# Shaping a minibinder against a Bacillus Bro-N domain-containing protein

The target, possibly a single domain of the full protein: MSNLTVVHQQEVLGQGFKVYGTMEEPLFLAQDVANWIEIKNASQMLNVVDEDEKALYTIYRVDGSSHKQWFLTEDGIYEVLMTSRKPIAKQWR

The starting design, a 72-residue minibinder: MKKKKIKEEIKDLKRRIKKFEMVSEIFEELKENSSDEKEKKRFKRILALLEAIKAYLEHTLLKVLRKLKKLQ

Predicted structure:
Amino acid sequence: MSNLTVVHQQEVLGQGFKVYGTMEEPLFLAQDVANWIEIKNASQMLNVVDEDEKALYTIYRVDGSSHKQWFLTEDGIYEVLMTSRKPIAKQWR
Amino acid sequence: MKKKKIKEEIKDLKRRIKKFEMVSEIFEELKENSSDEKEKKRFKRILALLEAIKAYLEHTLLKVLRKLKKLQ
Repeated sequence: MSNLTVVHQQEVLGQGFKVYGTMEEPLFLAQDVANWIEIKNASQMLNVVDEDEKALYTIYRVDGSSHKQWFLTEDGIYEVLMTSRKPIAKQWR
Repeated sequence: MKKKKIKEEIKDLKRRIKKFEMVSEIFEELKENSSDEKEKKRFKRILALLEAIKAYLEHTLLKVLRKLKKLQ
């Protein structure tokens, strides 16, 4: 699927929170999650996530350019959050 | 959509909400037991993210519950 639909949006602590995908299979932009939990390098965060718990999608900008972004499944975000119990310096930066 | 499928969706949503509730309990305990203010602030942000995820799932659950009610 080349275009994801935003299925839910809310503001939390002054920051936007978006859920993509479908009700059955919500997807979370990995960069948004990294920003939220204050991880500087989203790629290091993604290293703890199994291949079936993340997916790469093409996102189109307003000017028509595109780029690929990683998304986490619900299980993927669960794994990232459980890993975040440990000190940041040990897990990722 | 058959009533059986809708009831299965409800059960699945409740399970997913409970899963994130358990994660929230873990981070509440970690936050309460921490003596490092930077660490506490990070746990508070994680808890806020967990609340947003749960709010989405609860909102979805309410939609599915309304669907079931209309079929009765």

The site combined a strand surface (target His8, Val12, Phe17, Val19 and Phe28) with a helical one (Trp36, Ile37, Glu74, Ile77, Tyr78, Leu81 and Met82). The binder's first helix lay along the stretch from target Glu74 to Arg85, while its second crossed Trp36 and the strands toward Met23.

Every structure and outcome here came from a model's predictions, and none was checked by experiment. Each trial modified the running best, initially the starting design. Swapped residues always belong to the binder, and the partners they touched belong to the target.

## 1. Ala52 and Tyr56

The first trial combined Ala52 to Glu with Tyr56 to Leu. The alanine had rested on target Phe17, and the tyrosine on His8, Val19 and Pro26.

The modelled interaction got much weaker, and the starting design was kept. Glu52 pressed against Gln10, Val12 and Phe17, while Leu56 traded Pro26 for Met23. A carboxylate probably fitted poorly on this largely nonpolar surface, though losing the ring at 56 may also have mattered.

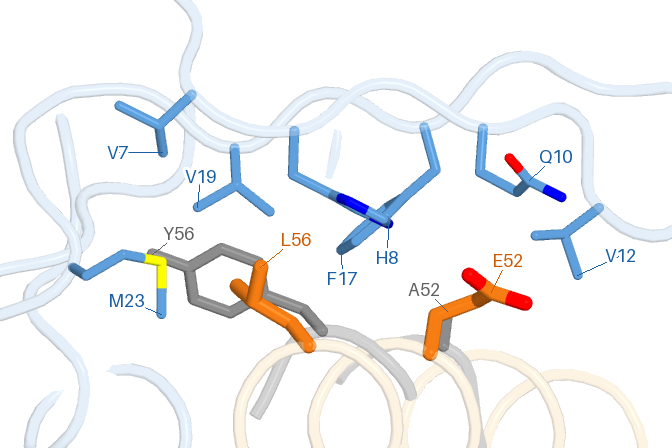
Tyr56 to Leu and Ala52 to Glu near target His8, Val12, Phe17 and Val19, with old side chains gray, new ones orange and target residues blue. These views use one predicted model apiece and draw its polar contacts as dashes; only those that persist from model to model count as bonds in the text.

## 2. Leu57 and Thr60

Leu57, which grazed target Glu74, went to Ile, and Thr60, which lay against Met23, went to Val.

The pair was predicted to be harmless but no improvement, and was not kept. Ile57 sat more firmly against Glu74, and Val60 still met Met23. Both swaps roughly preserved size, which may explain the tolerance.

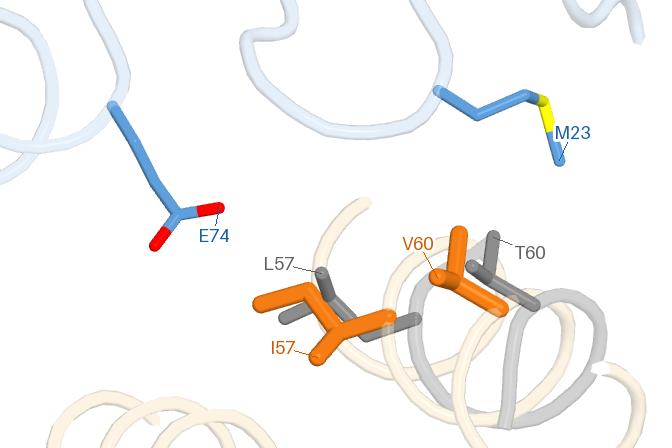
Thr60 to Val and Leu57 to Ile beside target Met23 and Glu74.

## 3. Arg45, Ala48, Leu49 and Ala52

The swaps were Arg45 to Phe, Ala48 to Ile, Leu49 to Ser and Ala52 to Asn. The arginine had hydrogen-bonded to target Gln15 and Trp36 and formed a salt bridge with Glu38. Ala48 had touched Leu13, Leu49 had touched Phe17 and Trp36, and Ala52 had touched Phe17.

This set was predicted to be very harmful, with no reliable placement of the binder. It replaced a polar anchor and put polar groups against aromatic rings, and either could have been responsible.

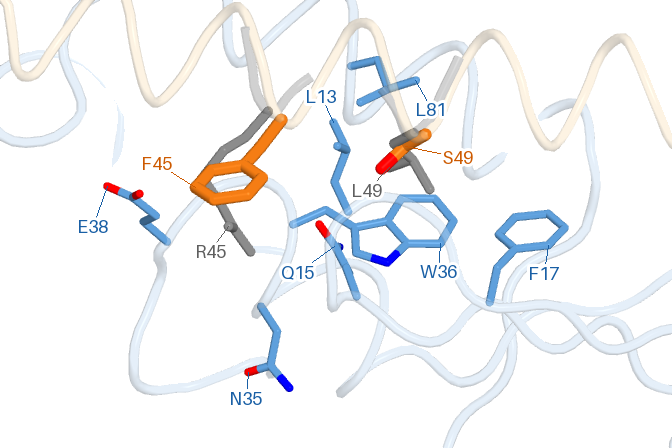
Arg45 to Phe and Leu49 to Ser near target Gln15, Phe17, Trp36 and Glu38.

## 4. Arg16 and Leu49

Arg16 to Leu changed the salt-bridge partner of target Glu74. Leu49 to Asp changed the residue lying against Phe17 and Trp36.

Predicted binding fell sharply, and the model could not settle on a bound arrangement. Burying an aspartate among aromatic rings is usually costly, but the loss of the arginine's charge could also have contributed.

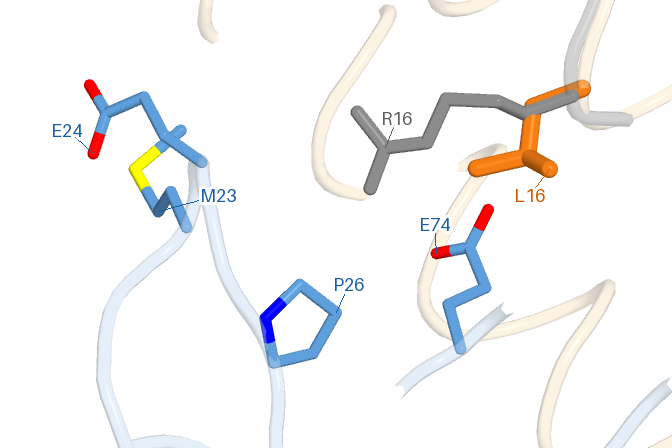
Arg16 to Leu, overlaid on the running best's pose, near target Met23, Glu24, Pro26 and Glu74.

## 5. Phe20 and Phe27

Phe20 to Met was paired with Phe27 to Ile. The first ring had covered target Glu74, Ile77 and Tyr78, and the second Leu81, Ser84 and Arg85.

The result was a far weaker modelled interaction. Met20 held only Tyr78, and Ile27 merely brushed Ile88. The short, branched isoleucine seemed unable to reach Leu81, although its effect could not be separated from the methionine's.

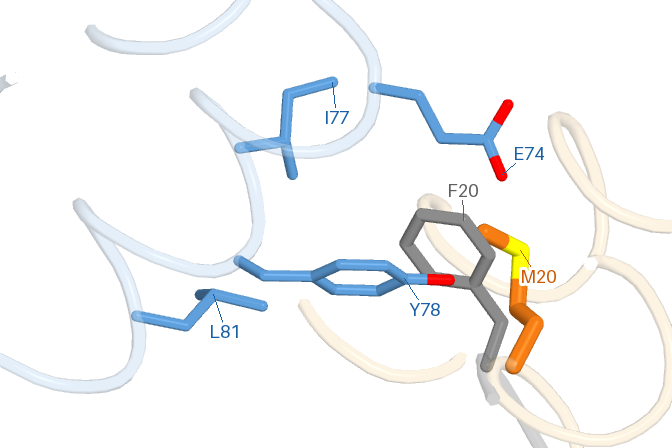
Phe20 to Met beside target Glu74, Ile77, Tyr78 and Leu81.

## 6. Phe27 and Leu49

This trial made Phe27 to Met and Leu49 to Tyr. The old residues had faced target Leu81, Ser84 and Arg85, and Phe17 and Trp36, respectively.

The prediction hardly moved, so the starting design remained the running best. Met27 retained Leu81, and Tyr49 had the same partners as the leucine. Position 49 apparently had room for a ring, though a gain at one position might have masked a loss at the other.

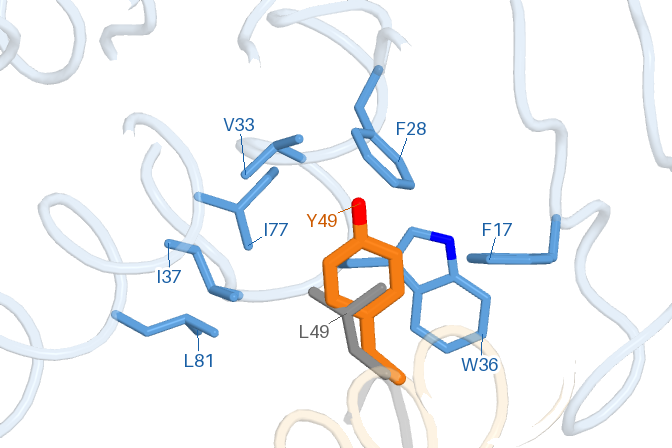
Leu49 to Tyr among target Phe17, Val33, Trp36 and Ile77.

## 7. Ala48 and His59

Ala48, next to target Leu13, became Lys. His59, with no lasting target contact, became Val.

These swaps were predicted to be harmless, with no gain to carry forward. Lys48 lay along Val12 and Leu13, and Val59 stayed clear of the target. The flexible lysine could presumably lend its carbon chain to the interface while keeping its charge in water.

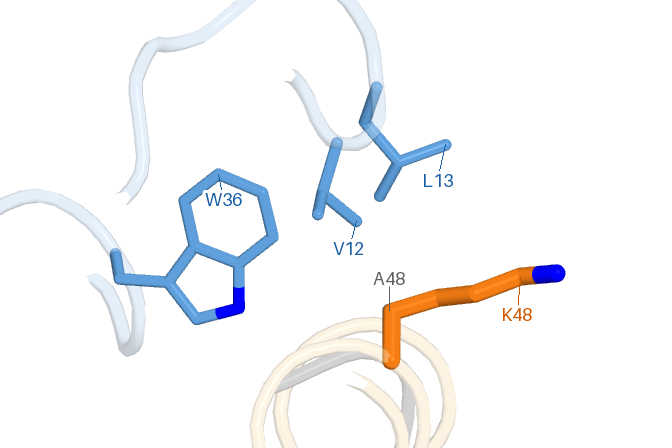
Ala48 to Lys near target Val12, Leu13 and Trp36.

## 8. Lys19, Phe27, Arg45 and Thr60

The swaps were Lys19 to Glu, Phe27 to Leu, Arg45 to Lys and Thr60 to Ala. Lys19 had paired with target Asp75 and touched Tyr78, while Phe27 had covered Leu81, Ser84 and Arg85. Arg45 had bonded to Gln15, Trp36 and Glu38, and Thr60 had met Met23.

The combination was predicted to be severely harmful and gave no trustworthy complex. Glutamate would be expected to repel Asp75, and lysine offers fewer hydrogen bonds than arginine, but no single cause could be identified.

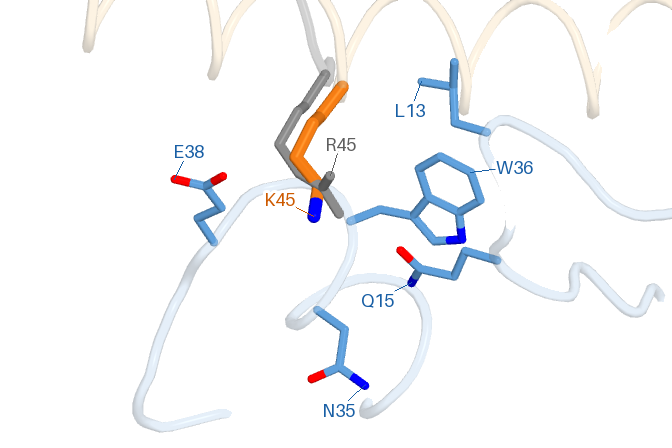
Arg45 to Lys near target Gln15, Asn35, Trp36 and Glu38.

## 9. Phe27 and Leu49

Phe27 to Tyr added a hydroxyl to the ring facing target Leu81, Ser84 and Arg85. Leu49 to Phe enlarged the side chain against Phe17 and Trp36.

The modelled interaction got stronger, and this variant became the running best. Tyr27 hydrogen-bonded to the backbone of Leu81 and Arg85. Phe49 kept the leucine's partners and also reached Val33 and Ile77. Fuller occupation of that hydrophobic pocket and the new backbone bonds were both plausible reasons, and neither swap was tried alone.

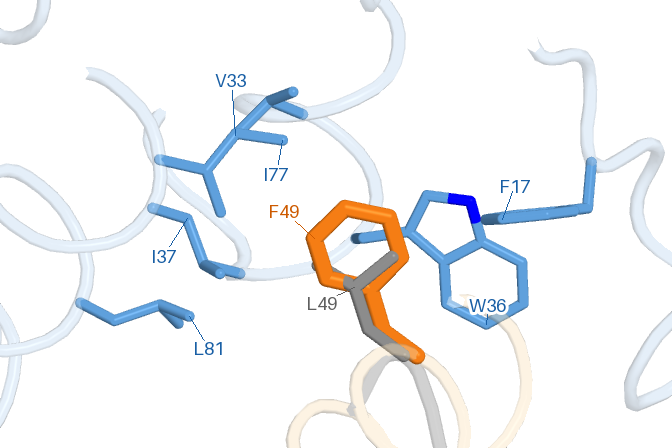
Leu49 to Phe among target Phe17, Val33, Trp36 and Ile77.

## 10. Lys19, Leu30, Arg42 and Lys67

This trial combined Lys19 to Tyr, Leu30 to Val, Arg42 to Met and Lys67 to Glu. Lys19 had engaged target Asp75 and Tyr78, and Leu30 had touched Arg85. Arg42 had bonded to the backbone of Ile37 and Ser84, while Lys67 had no steady partner.

The set was predicted to be harmful and was dropped. Tyr19 only skimmed Tyr78, Val30 shifted to Ile88, and Met42 lay against Glu38 and Arg85. The likely cost was giving up a salt bridge and backbone hydrogen bonds for nonpolar contact.

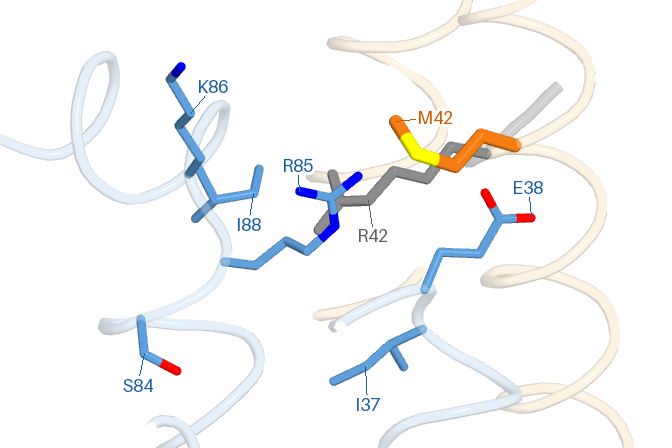
Arg42 to Met near target Ile37, Glu38, Ser84 and Arg85.

## 11. Phe20, Arg42, Tyr56 and Thr60

The swaps were Phe20 to Val, Arg42 to Gln, Tyr56 to Phe and Thr60 to Val. In the running best, Phe20 touched target Glu74, and Arg42 bonded to the Ile37 and Ser84 backbone. Tyr56 covered His8, Val19 and Pro26, and Thr60 met Met23.

Together they were predicted to be helpful, and all were carried into the new running best. Val20 touched Tyr78, and Gln42 preserved the bond to Ile37. Phe56 added Met23 to the tyrosine's partners, with Val60 alongside. Removing hydroxyls may have suited this nonpolar patch, but Val60 had brought no gain in trial 2, and the credit could not be divided.

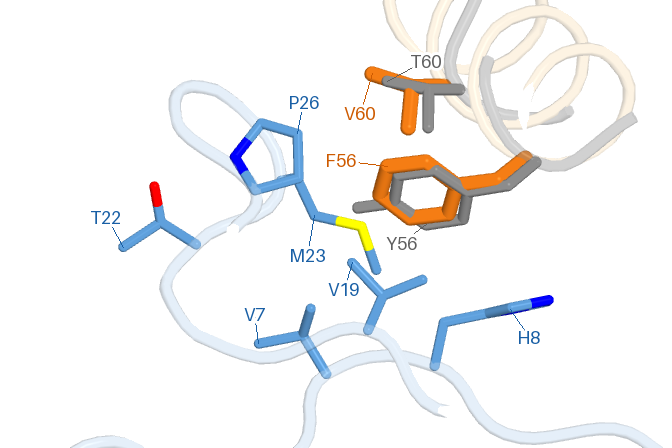
Tyr56 to Phe and Thr60 to Val near target His8, Val19, Met23 and Pro26.

## 12. Lys3 and Ala52

Lys3 to Ile altered a residue with no steady target contact, and Ala52 to Ile enlarged the one against target Phe17.

The modelled interaction weakened. Ile52 touched Val12, Phe17 and Trp36, but the binder's Ala48 lost Leu13 and its Ile53 lost Phe17. The added bulk probably held neighbouring residues away from the target.

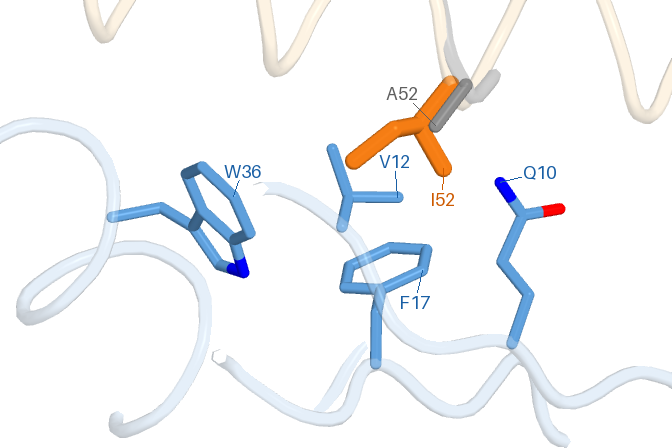
Ala52 to Ile near target Gln10, Val12, Phe17 and Trp36.

## 13. Ile26 and His59

Ile26, which rested on target Met82, went to Val. His59, without a regular partner, went to Met.

Predicted binding was essentially unchanged, and the running best stood. Val26 still reached Met82, and Met59 picked up His8 and Met23. The added contact brought no net benefit, perhaps because it lay at the interface's edge.

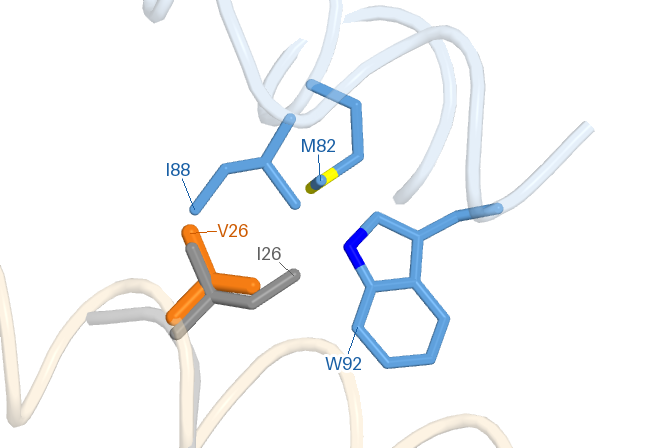
Ile26 to Val near target Met82, Ile88 and Trp92.

## 14. Ile26 and Ala52

Ile26 to Val was now combined with Ala52 to Ile, at the positions facing target Met82 and Phe17, respectively.

This pair was predicted to be harmful. Val26 kept Met82, while the binder's Ala48 and Ile53 again lost Leu13 and Phe17. Since Val26 had been tolerated in trial 13, crowding by Ile52 was the likelier cause.

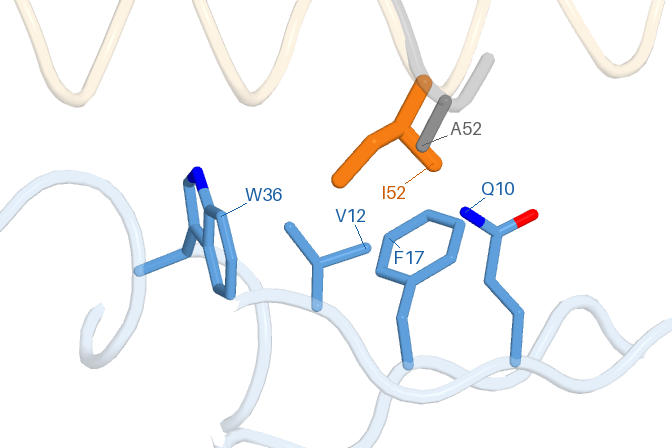
Ala52 to Ile beside target Val12, Phe17 and Trp36.

## 15. Arg45 and Ala52

Arg45 to Ala accompanied Ala52 to Ile. The arginine had bonded to target Gln15, Glu38 and the backbone of Asn35 and Trp36, and the alanine had touched Phe17.

A weaker modelled interaction followed. Ala45 merely lay against Glu38, and Ile52 had the same partners as before. Because the other Ile52 variants had also declined, the arginine's own value remained uncertain.

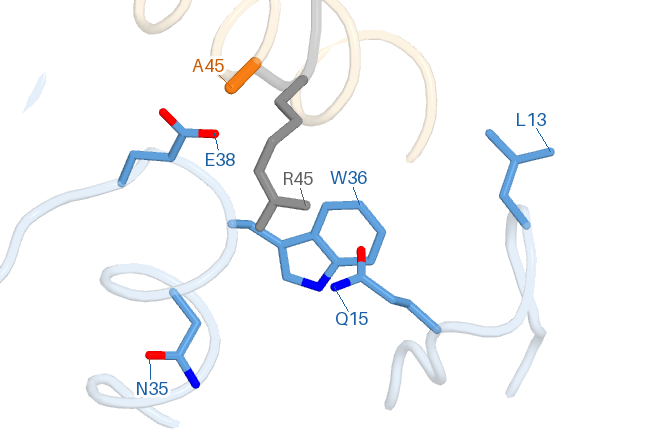
Arg45 to Ala near target Gln15, Asn35, Trp36 and Glu38.

## 16. Glu9, Arg45, Leu50 and Phe56

The swaps were Glu9 to Asp, Arg45 to Asn, Leu50 to Ile and Phe56 to Asn. Glu9 had sat near the like-charged target Glu24, and Arg45 had bonded to Gln15, Asn35, Trp36 and Glu38. Leu50 had touched Tyr78 and Leu81, and Phe56 had spanned His8, Val19, Met23 and Pro26.

Predicted binding declined, and the set was discarded. Asp9 remained near Glu24, Asn45 touched only Leu13, Ile50 only Leu81, and Asn56 only His8. The asparagines were probably too short to replace either the arginine's bonds or the ring's coverage.

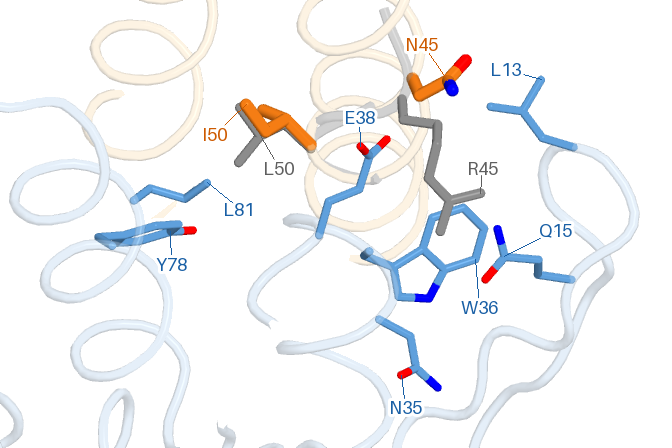
Arg45 to Asn and Leu50 to Ile near target Leu13, Glu38, Tyr78 and Leu81.

## 17. Val20 and Glu39

Val20 to His changed a neighbour of target Tyr78, and Glu39 to Met changed a residue with no consistent partner.

The swaps were predicted to be harmless, without improving on the running best. His20 hydrogen-bonded to Tyr78, and Met39 reached Ala89 and Trp92. The contacts did not explain why these additions yielded no gain.

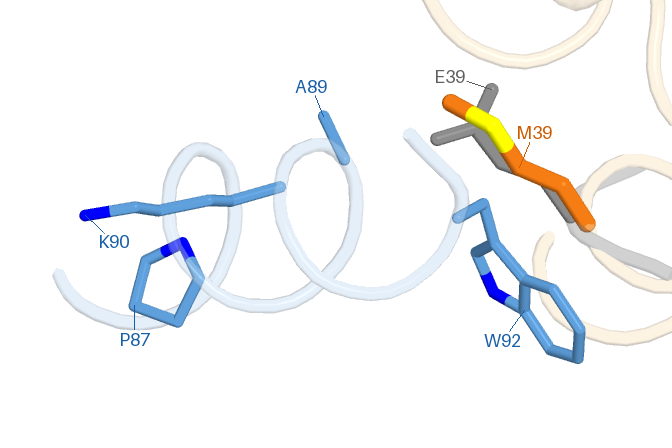
Glu39 to Met near target Pro87, Ala89, Lys90 and Trp92.

## 18. Val20 and Ala52

Val20 to Phe restored the original residue at a position now touching target Tyr78. Ala52 to Trp put a large ring at the position facing Phe17.

The modelled interaction became much weaker. Phe20 returned to Glu74, and Trp52 spread across Gln10, Phe17, Val19 and Phe28, while the binder's Ile53 lost Phe17. Earlier running bests had carried Phe20, so the tryptophan's bulk was the stronger suspect.

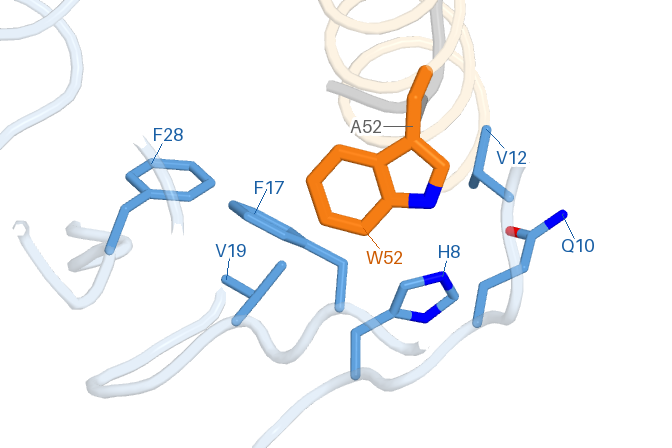
Ala52 to Trp against target Gln10, Phe17, Val19 and Phe28.

## 19. Ala48 and Ala52

Ala48 to Thr and Ala52 to Val modestly enlarged the residues touching target Leu13 and Phe17.

The pair was predicted to be harmful. Thr48 added Trp36 and Val52 added Val12, but the binder's Ile53 lost Phe28. Position 48 had accepted lysine earlier, which suggested that even valine was too bulky at 52, though threonine may have contributed.

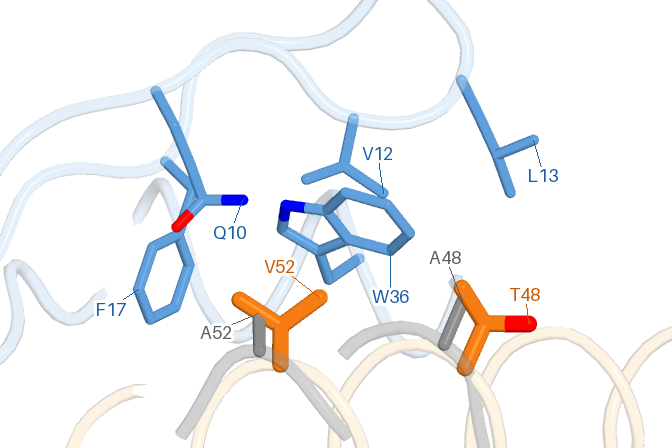
Ala52 to Val and Ala48 to Thr near target Val12, Leu13, Phe17 and Trp36.

## The final design

The overall best came from trial 11. It carried Phe27 to Tyr and Leu49 to Phe from trial 9, plus Phe20 to Val, Arg42 to Gln, Tyr56 to Phe and Thr60 to Val. It was predicted to bind better than the starting design, with a confidently modelled interface.

Its sequence: MKKKKIKEEIKDLKRRIKKVEMVSEIYEELKENSSDEKEKKQFKRILAFLEAIKAFLEHVLLKVLRKLKKLQ

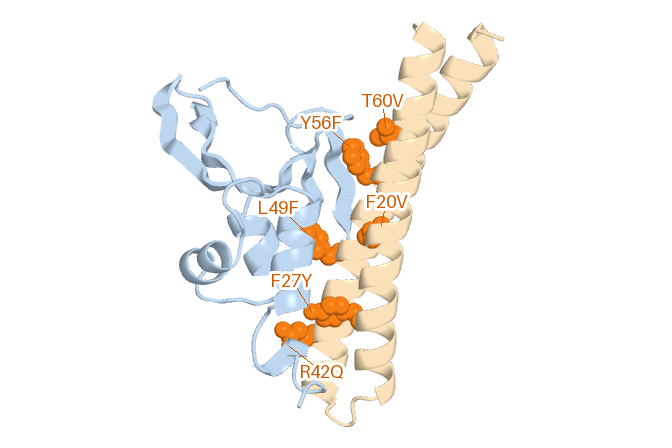
The whole final complex, with the target pale blue, the binder pale orange and side chains that differ from the start as orange spheres.

## What this target wants from a binder

The predictions favored a hydrophobic second helix with rings at selected positions: Phe49 among target Phe17, Val33, Trp36 and Ile77, and Phe56 across His8, Val19, Met23 and Pro26. The binder's Ile46, Leu50, Ile53 and Val60 completed this face. Position 52 appeared to need a very small side chain, since every variant that replaced its alanine fared worse.

On the first helix, the favored design used Tyr27 to touch target Leu81 and bond to its backbone, with valines at 20 and 23 against Tyr78. Around the core, it kept Arg16 opposite target Glu74, Lys19 opposite Asp75, Arg45 opposite Glu38, and a hydrogen-bond donor at 42 for the Ile37 backbone. These preferences were inferred from combined swaps.

The predictions argued against bulk at 52, small polar or charged residues at 49, losing the ring at 56, and giving up the salt bridges. Extra peripheral contacts from positions 39, 48 and 59 brought no predicted gain.